The target was a bacterial gamma-glutamylcyclotransferase AIG2-like domain-containing protein.

Target sequence: MQRLFVYGSLGPGRPNEHLMQKIGGQWQAASLRGRLLEKGWGAGMGFPGLAIDADGEEIHGHVFVSDRLAEHWPALDEFEGSEYRRVATRVTLADGAQVDAYVYALRD

Starting binder sequence: GEEEVVRKIMDVLIESGKVPPELFPALRKQARELVRRAKRRNPRLDKESLRAIEKEVAHAAGKYMGFSAEEAEELRRRLAEALGSN

The two are predicted to dock like this:
């Protein structure tokens, strides 16, 4: 899968965007359903964690699209750390189209 | 017990001089959650469990608190000394 939904520090203009810049790709505005929780080490610092929840609120972010993601998943998994897991989900693009993407969500 | 481990983690973070004081309440809460989670996995909090705690705190320092790789490793070493996981 060549898509990562980003809602936190990796995003455009955010502190860790440089990691995505090294991979190289394109950003598309997108959203998914879930809850932003004040859990994890980013809590209280402007980096809440995501729980995917179809009955939750609309979470706005971006999909990073790149053929190079396949070779960088291990580095991204390590960056996100043990409190997150990479899961496949569907996200909604700005034009309303739904696409498959990975996202880092809080472990249970 | 659990509270003593949390106190030692916070002492090391505070003594680093790199963490803004306004973050201390949020960091203490997260440290409690980390230690509680570690105890659920291994109630003995043996040396390997303590090393996992130290690694997670050092990783978070790098990801969210602006520590360089060298600073995060120094933090990990100070945590290991404070928690007795050497």
């Amino acid at each position: 899968m060549q898509r990562l939904f980003v809602y936190g520090s990796l995003g455009p203009g955010r502190p860790n965007e440089h990691l995505m810049q090294k991979i190289g790709g394109q950003w598309q505005a997108a959203s998914l359903r879930g809850r932003l929780l004040e859990k994890g080490w980013g809590a209280g610092m402007g980096f809440p964690g995501l729980a995917i929840d179809a009955d939750g609120e609309e979470i706005h972010g971006h999909v990073f699209v790149s053929d190079r993601l396949a070779e960088h998943w291990p580095a991204l998994d390590e960056f996100e750390g043990s409190e997150y897991r990479r899961v496949a989900t569907r996200v909604t693009l700005a034009d309303g189209a739904q696409v498959d993407a990975y996202v880092y969500a809080l472990r249970d | 017990g659990e509270e003593e481990v949390v106190r030692k983690i916070m002492d090391v973070l505070i003594e680093s001089g790199k963490v803004p004081p306004e973050l201390f309440p949020a960091l203490r809460k997260q440290a409690r959650e980390l230690v509680r989670r570690a105890k659920r996995r291994n109630p003995r909090l043996d040396k390997e469990s303590l090393r996992a705690i130290e690694k997670e705190v050092a990783h978070a320092a790098g990801k969210y608190m602006g520590f360089s790789a060298e600073e995060a490793e120094e933090l990990r070493r100070r945590l290991a000394e404070a928690l007795g996981s050497n």

Every structure and binding effect described here came from computation, and none was measured.

## Round 1: L27→I

L27→I, in the binder's second helix, was expected to raise affinity for the target. Leucine had rested against the target's W41 and M45. Isoleucine touched only M45, while the binder's neighboring A26 came to lie against target G44. Perhaps the branched side chain seated the helix better along that target loop. This design became the parent.

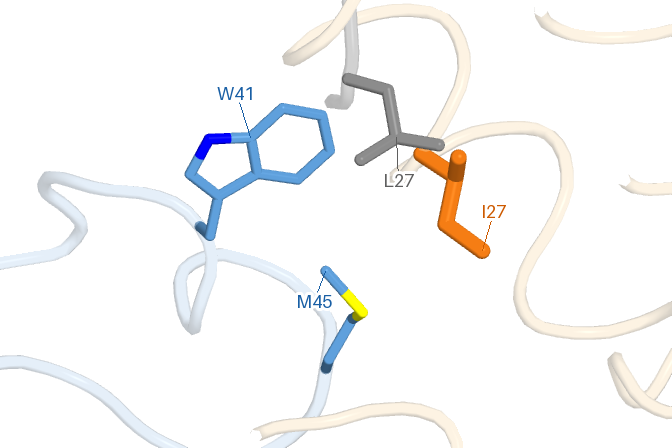
L27→I beside target W41 and M45, with the old side chain in gray, the new one in orange and target residues in blue. Each close-up shows one of several predicted models, with close polar atoms joined by dashes; the text counts only contacts that most of the models share.

## Round 2: Y64→G

With Y64→G in the third helix, the binder's predicted hold loosened sharply. The tyrosine had lain against target W41, G42 and F47. Glycine removed that whole aromatic surface, and it also tends to destabilize helices. No reliable complex emerged, and the parent stayed.

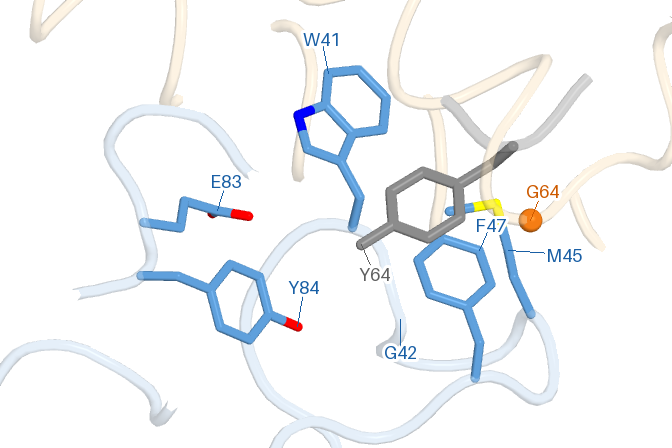
Y64→G with target W41, G42, M45 and F47.

## Round 3: E22→A and L34→A

Together, E22→A and L34→A made the binder bind better in the model. Both sat in the second helix. Position 22 had no lasting contact with the target before or after, and position 34 only grazed target W41 either way. The contacts did not explain the gain, and neither edit could be credited alone. Both were carried forward.

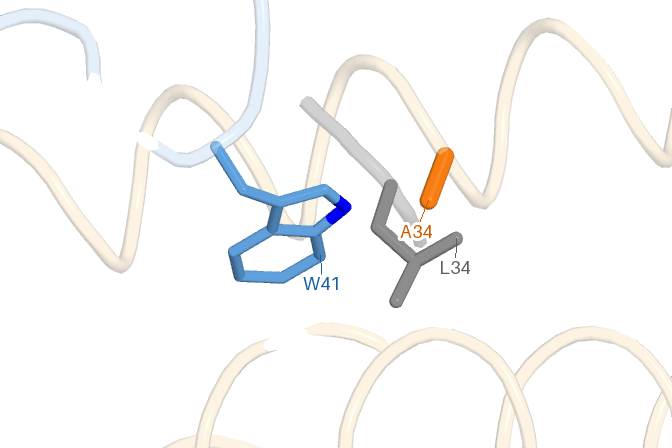
L34→A near target W41.

## Round 4: H59→Q

Predicted binding after H59→Q was weaker. From the third helix, histidine had hydrogen-bonded to the backbone of target E78 and F79. Glutamine kept the E78 backbone bond and reached that residue's side chain, but let go of F79. Even with a new salt bridge from binder K55 to target E78, the edit was rejected, suggesting that the paired backbone bonds were worth more.

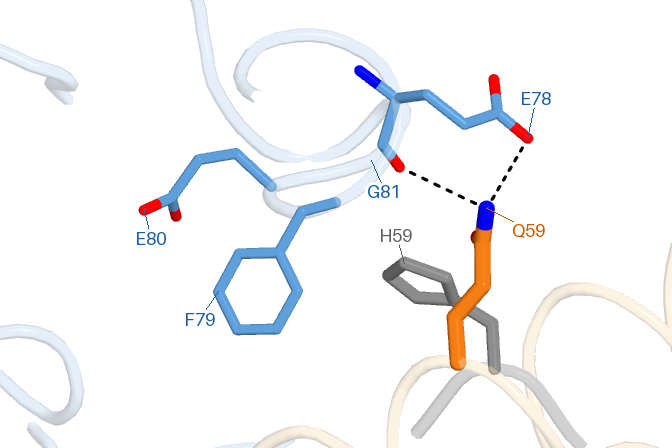
H59→Q beside target E78, F79, E80 and G81.

## Round 5: A60→I

Next came the A60→I variant, whose computed binding fell below the parent's. Both side chains met target W41 from the third helix, but with isoleucine the binder's M65 lost contact with that tryptophan. The extra bulk probably crowded a close fit, and alanine was retained.

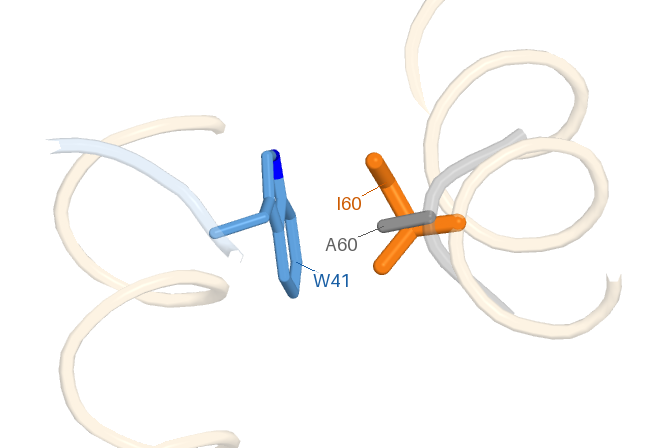
A60→I next to target W41.

## Round 6: Q30→M and V57→G

With Q30→M and V57→G, modelled binding deteriorated. In the second helix, methionine touched target W41, A43 and G44 but could not make glutamine's hydrogen bond to the G40 backbone. In the third, glycine hardly reached W41, which valine had pressed against. Binder A31 and A34 gained contact with W41, but E56 and Y64 lost theirs, and binder R40 approached the like-charged target K39. Either edit could have been responsible, and neither was kept.

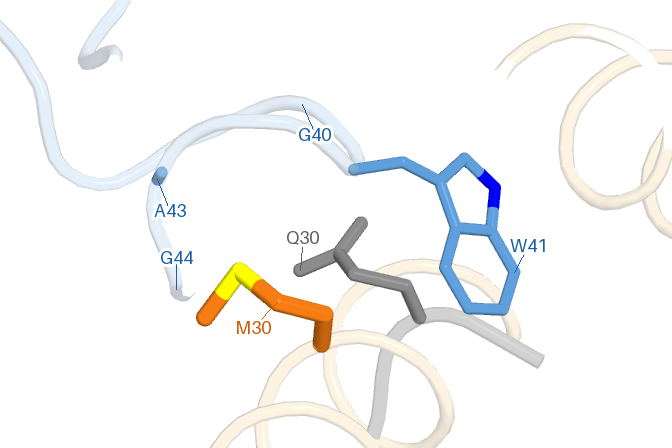
Q30→M with target G40, W41, A43 and G44.

## Round 7: L23→P

L23→P was expected to lower affinity greatly. Leucine had given the second helix a hydrophobic contact with target M45, and the proline variant had no dependable docked structure. Proline lacks a backbone amide hydrogen, so it may have distorted the helix as well as removing that contact. The parent stood.

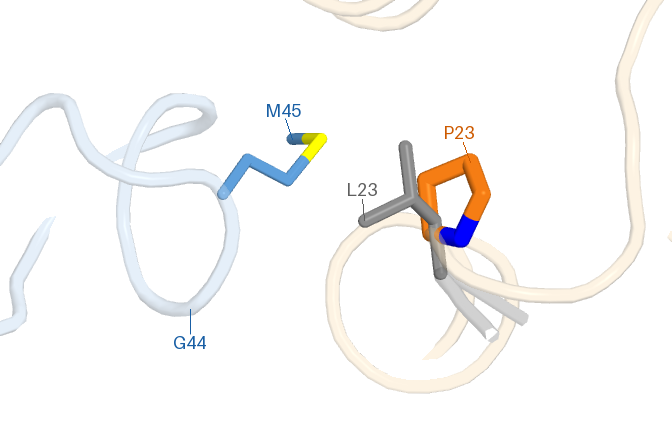
L23→P near target G44 and M45, with the variant laid onto the parent's pose.

## Round 8: A26→S and Y64→E

Once A26→S and Y64→E were present, the predicted grip slackened badly. A26 had touched target G44, and Y64 had covered target W41, G42, M45 and F47. The model could not place the variant with confidence, and the pair was dropped. A carboxylate would suit that nonpolar patch poorly, although the serine's share could not be separated.

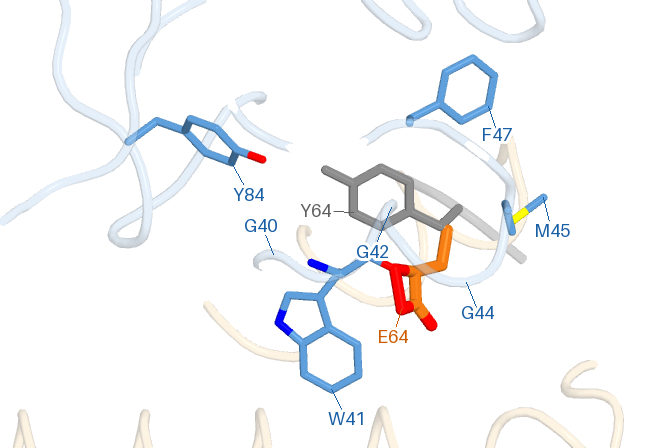
Y64→E with target W41, G42, M45 and F47.

## Round 9: L23→A and E56→Q

L23→A with E56→Q made the binder a poorer partner in the prediction. In the third helix, glutamine preserved glutamate's hydrogen bond and packing with target W41, and removed a negative charge near target E83. Alanine still touched target M45, now joined by binder P20. However, binder A26 and I27 lost their target contacts, and H59 lost its bond to target E78. Any relief of repulsion was apparently outweighed, and both edits were discarded.

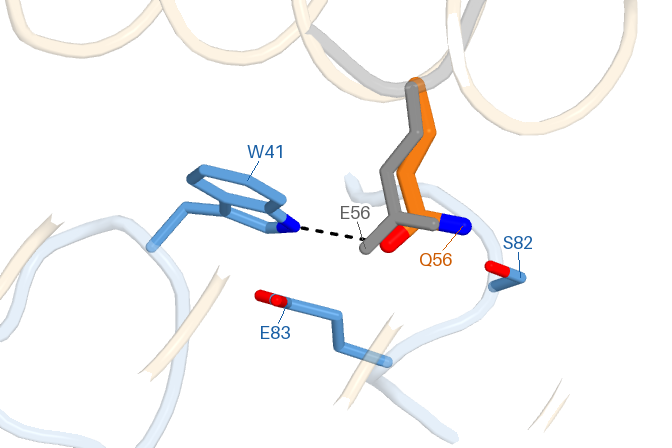
E56→Q beside target W41, S82 and E83.

## Round 10: K63→H

Computed binding after K63→H was much weaker. This third-helix lysine had leaned on target F79 and E80, hydrogen-bonded to the E80 backbone and formed a salt bridge with its side chain. The lysine's own backbone had bonded to target N16. Histidine, shorter and mostly uncharged, probably could not supply the reach or the charge. No trustworthy complex was found, so lysine remained.

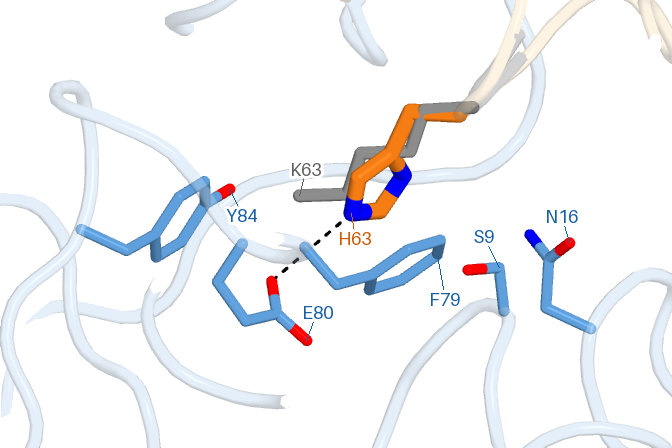
K63→H with target N16, F79, E80 and Y84.

## Round 11: A31→F

For the A31→F variant, predicted binding lay far below the parent's. Alanine, in the second helix, had only brushed target W41. Phenylalanine made full contact, as did binder A34, but binder Q30 stopped packing against target G40 and binder M65 left W41. The added ring may have displaced the tryptophan's loop, and it was not adopted.

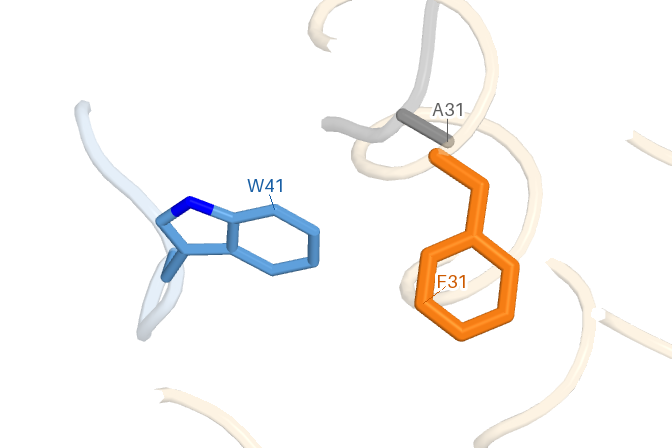
A31→F beside target W41.

## Round 12: A60→W

A60→W brought a steep decline in modelled binding. Tryptophan reached target M45 as well as W41, but the binder's A26, I27 and M65 lost their contacts with target G44, M45 and W41, respectively. The large ring seemed to wedge the partners apart, and the parent was unchanged.

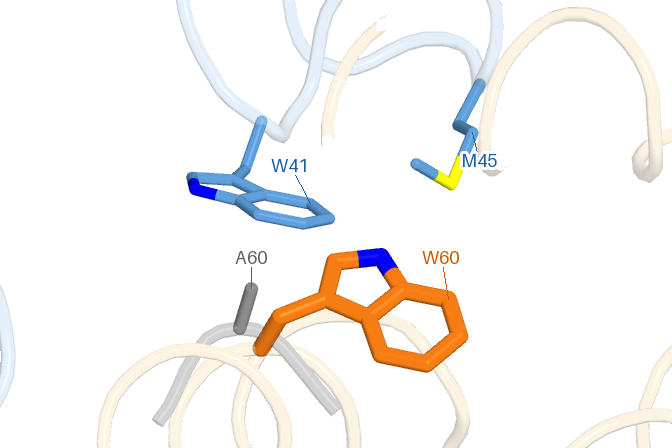
A60→W with target W41 and M45.

## Round 13: A60→L

A60→L was expected to cost a great deal of affinity. Where alanine had nestled against target W41, leucine gave no credible bound arrangement, and it was set aside. Three larger hydrophobic residues had now fared worse here, which pointed to limited space.

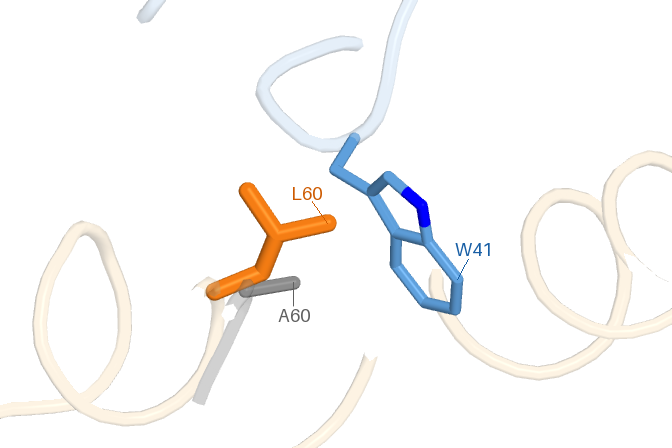
A60→L near target W41.

## Round 14: Q30→N

With Q30→N in place, the binder's predicted hold tightened. Glutamine had made a hydrogen bond to the backbone of target G40. Asparagine, one methylene shorter, bonded to the backbone of G40, W41 and A43 while still resting against W41. Binder A31 and A34 also closed on that tryptophan, though M65 withdrew. The shorter amide evidently matched the loop's backbone better, and this became the parent.

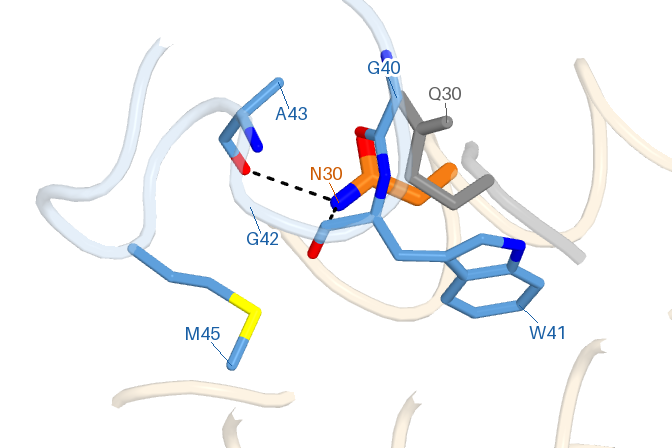
Q30→N with target G40, W41, G42 and A43.

## Round 15: E56→F and M65→P

E56→F and M65→P together made the binder bind far worse in the model, which found no convincing complex. Phenylalanine could not reproduce glutamate's hydrogen bond to target W41. M65, in the loop after the third helix, had only skimmed target W41 and M45, but proline could have constrained the backbone there. The two effects were not separable, and the pair was rejected.

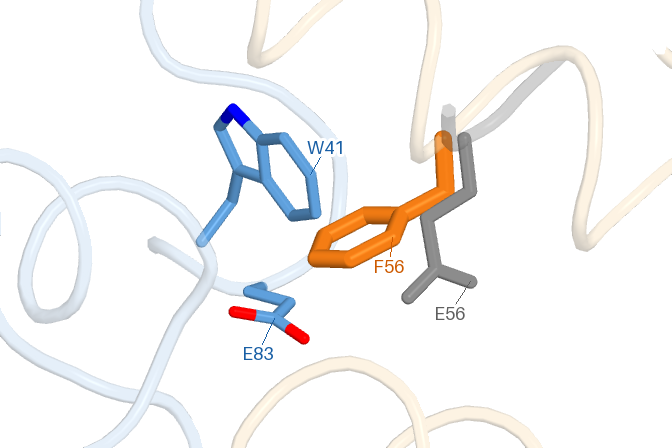
E56→F beside target W41 and E83.

## Round 16: Y64→V

Predicted binding after Y64→V was far weaker, with no well-defined complex. Valine was hydrophobic but presumably too small to span target W41, G42 and F47 as tyrosine had. Like the glycine and glutamate tried earlier, it lacked a broad aromatic face. Tyrosine stayed.

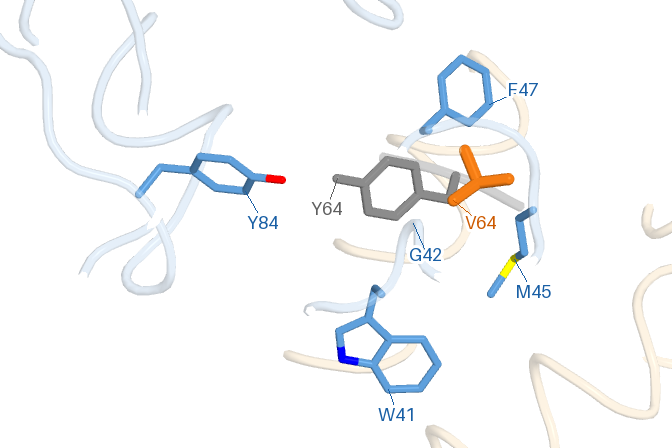
Y64→V with target W41, G42, M45 and F47.

## Round 17: K63→H

K63→H was assessed again, now alongside N30, and its computed binding fell well short of the parent's. This time a complex was modelled. Histidine touched target F79 but lost lysine's interactions with target E80 and N16. A new contact between binder Y64 and target M45 did not appear to compensate, and the edit was not kept.

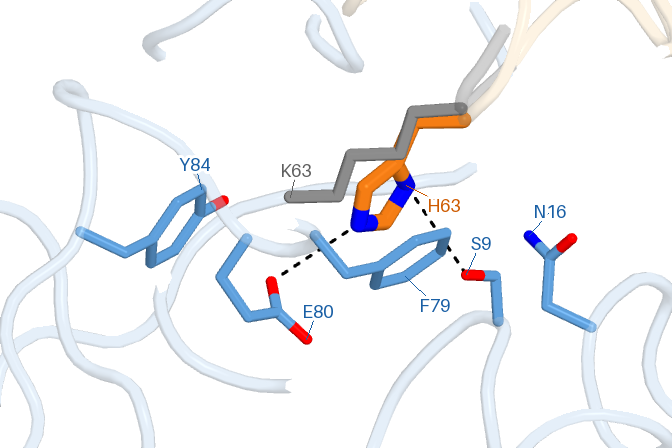
K63→H with target S9, N16, F79 and E80.

## What the target wanted

The best design came from round 14 and carried E22→A, L27→I, Q30→N and L34→A. It was predicted to bind far better than the starting binder, with a confidently modelled interface.

Final binder sequence: GEEEVVRKIMDVLIESGKVPPALFPAIRKNAREAVRRAKRRNPRLDKESLRAIEKEVAHAAGKYMGFSAEEAEELRRRLAEALGSN

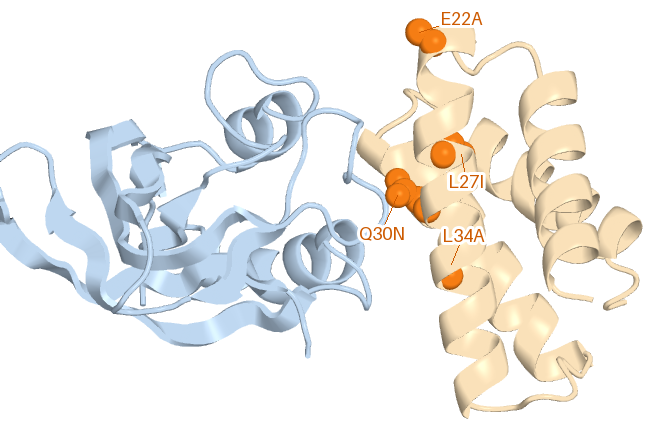
The final complex, with the target in pale blue, the binder in pale orange and side chains that differ from the start as orange spheres.

The predictions favored two helices fitted closely around target W41 and its loop. On the binder, that meant a short amide at 30 to bond with the loop's backbone, a broad aromatic at 64, and small alanines at 31 and 60. V57 and A34 added nonpolar contacts with W41, and E56 supplied a hydrogen bond. Further along, the binder's hydrophobic L23 and I27 covered target M45, while A26 lay against target G44.

At the target's acidic patch, the predictions favored a long, positive lysine at binder position 63 for E80, and histidine at 59 for the backbone of E78 and F79. In the final model, binder R37 also formed a salt bridge with target E83, although no edit tested it.

The computed outcomes argued against bulk at 31 or 60, proline at 23, shrinking Y64 and giving up the lysine at 63. Conclusions about positions 22, 26, 34, 56, 57 and 65 were less secure, because they changed only in pairs. Above all, a new contact did little for predicted binding when it came at the expense of those around it.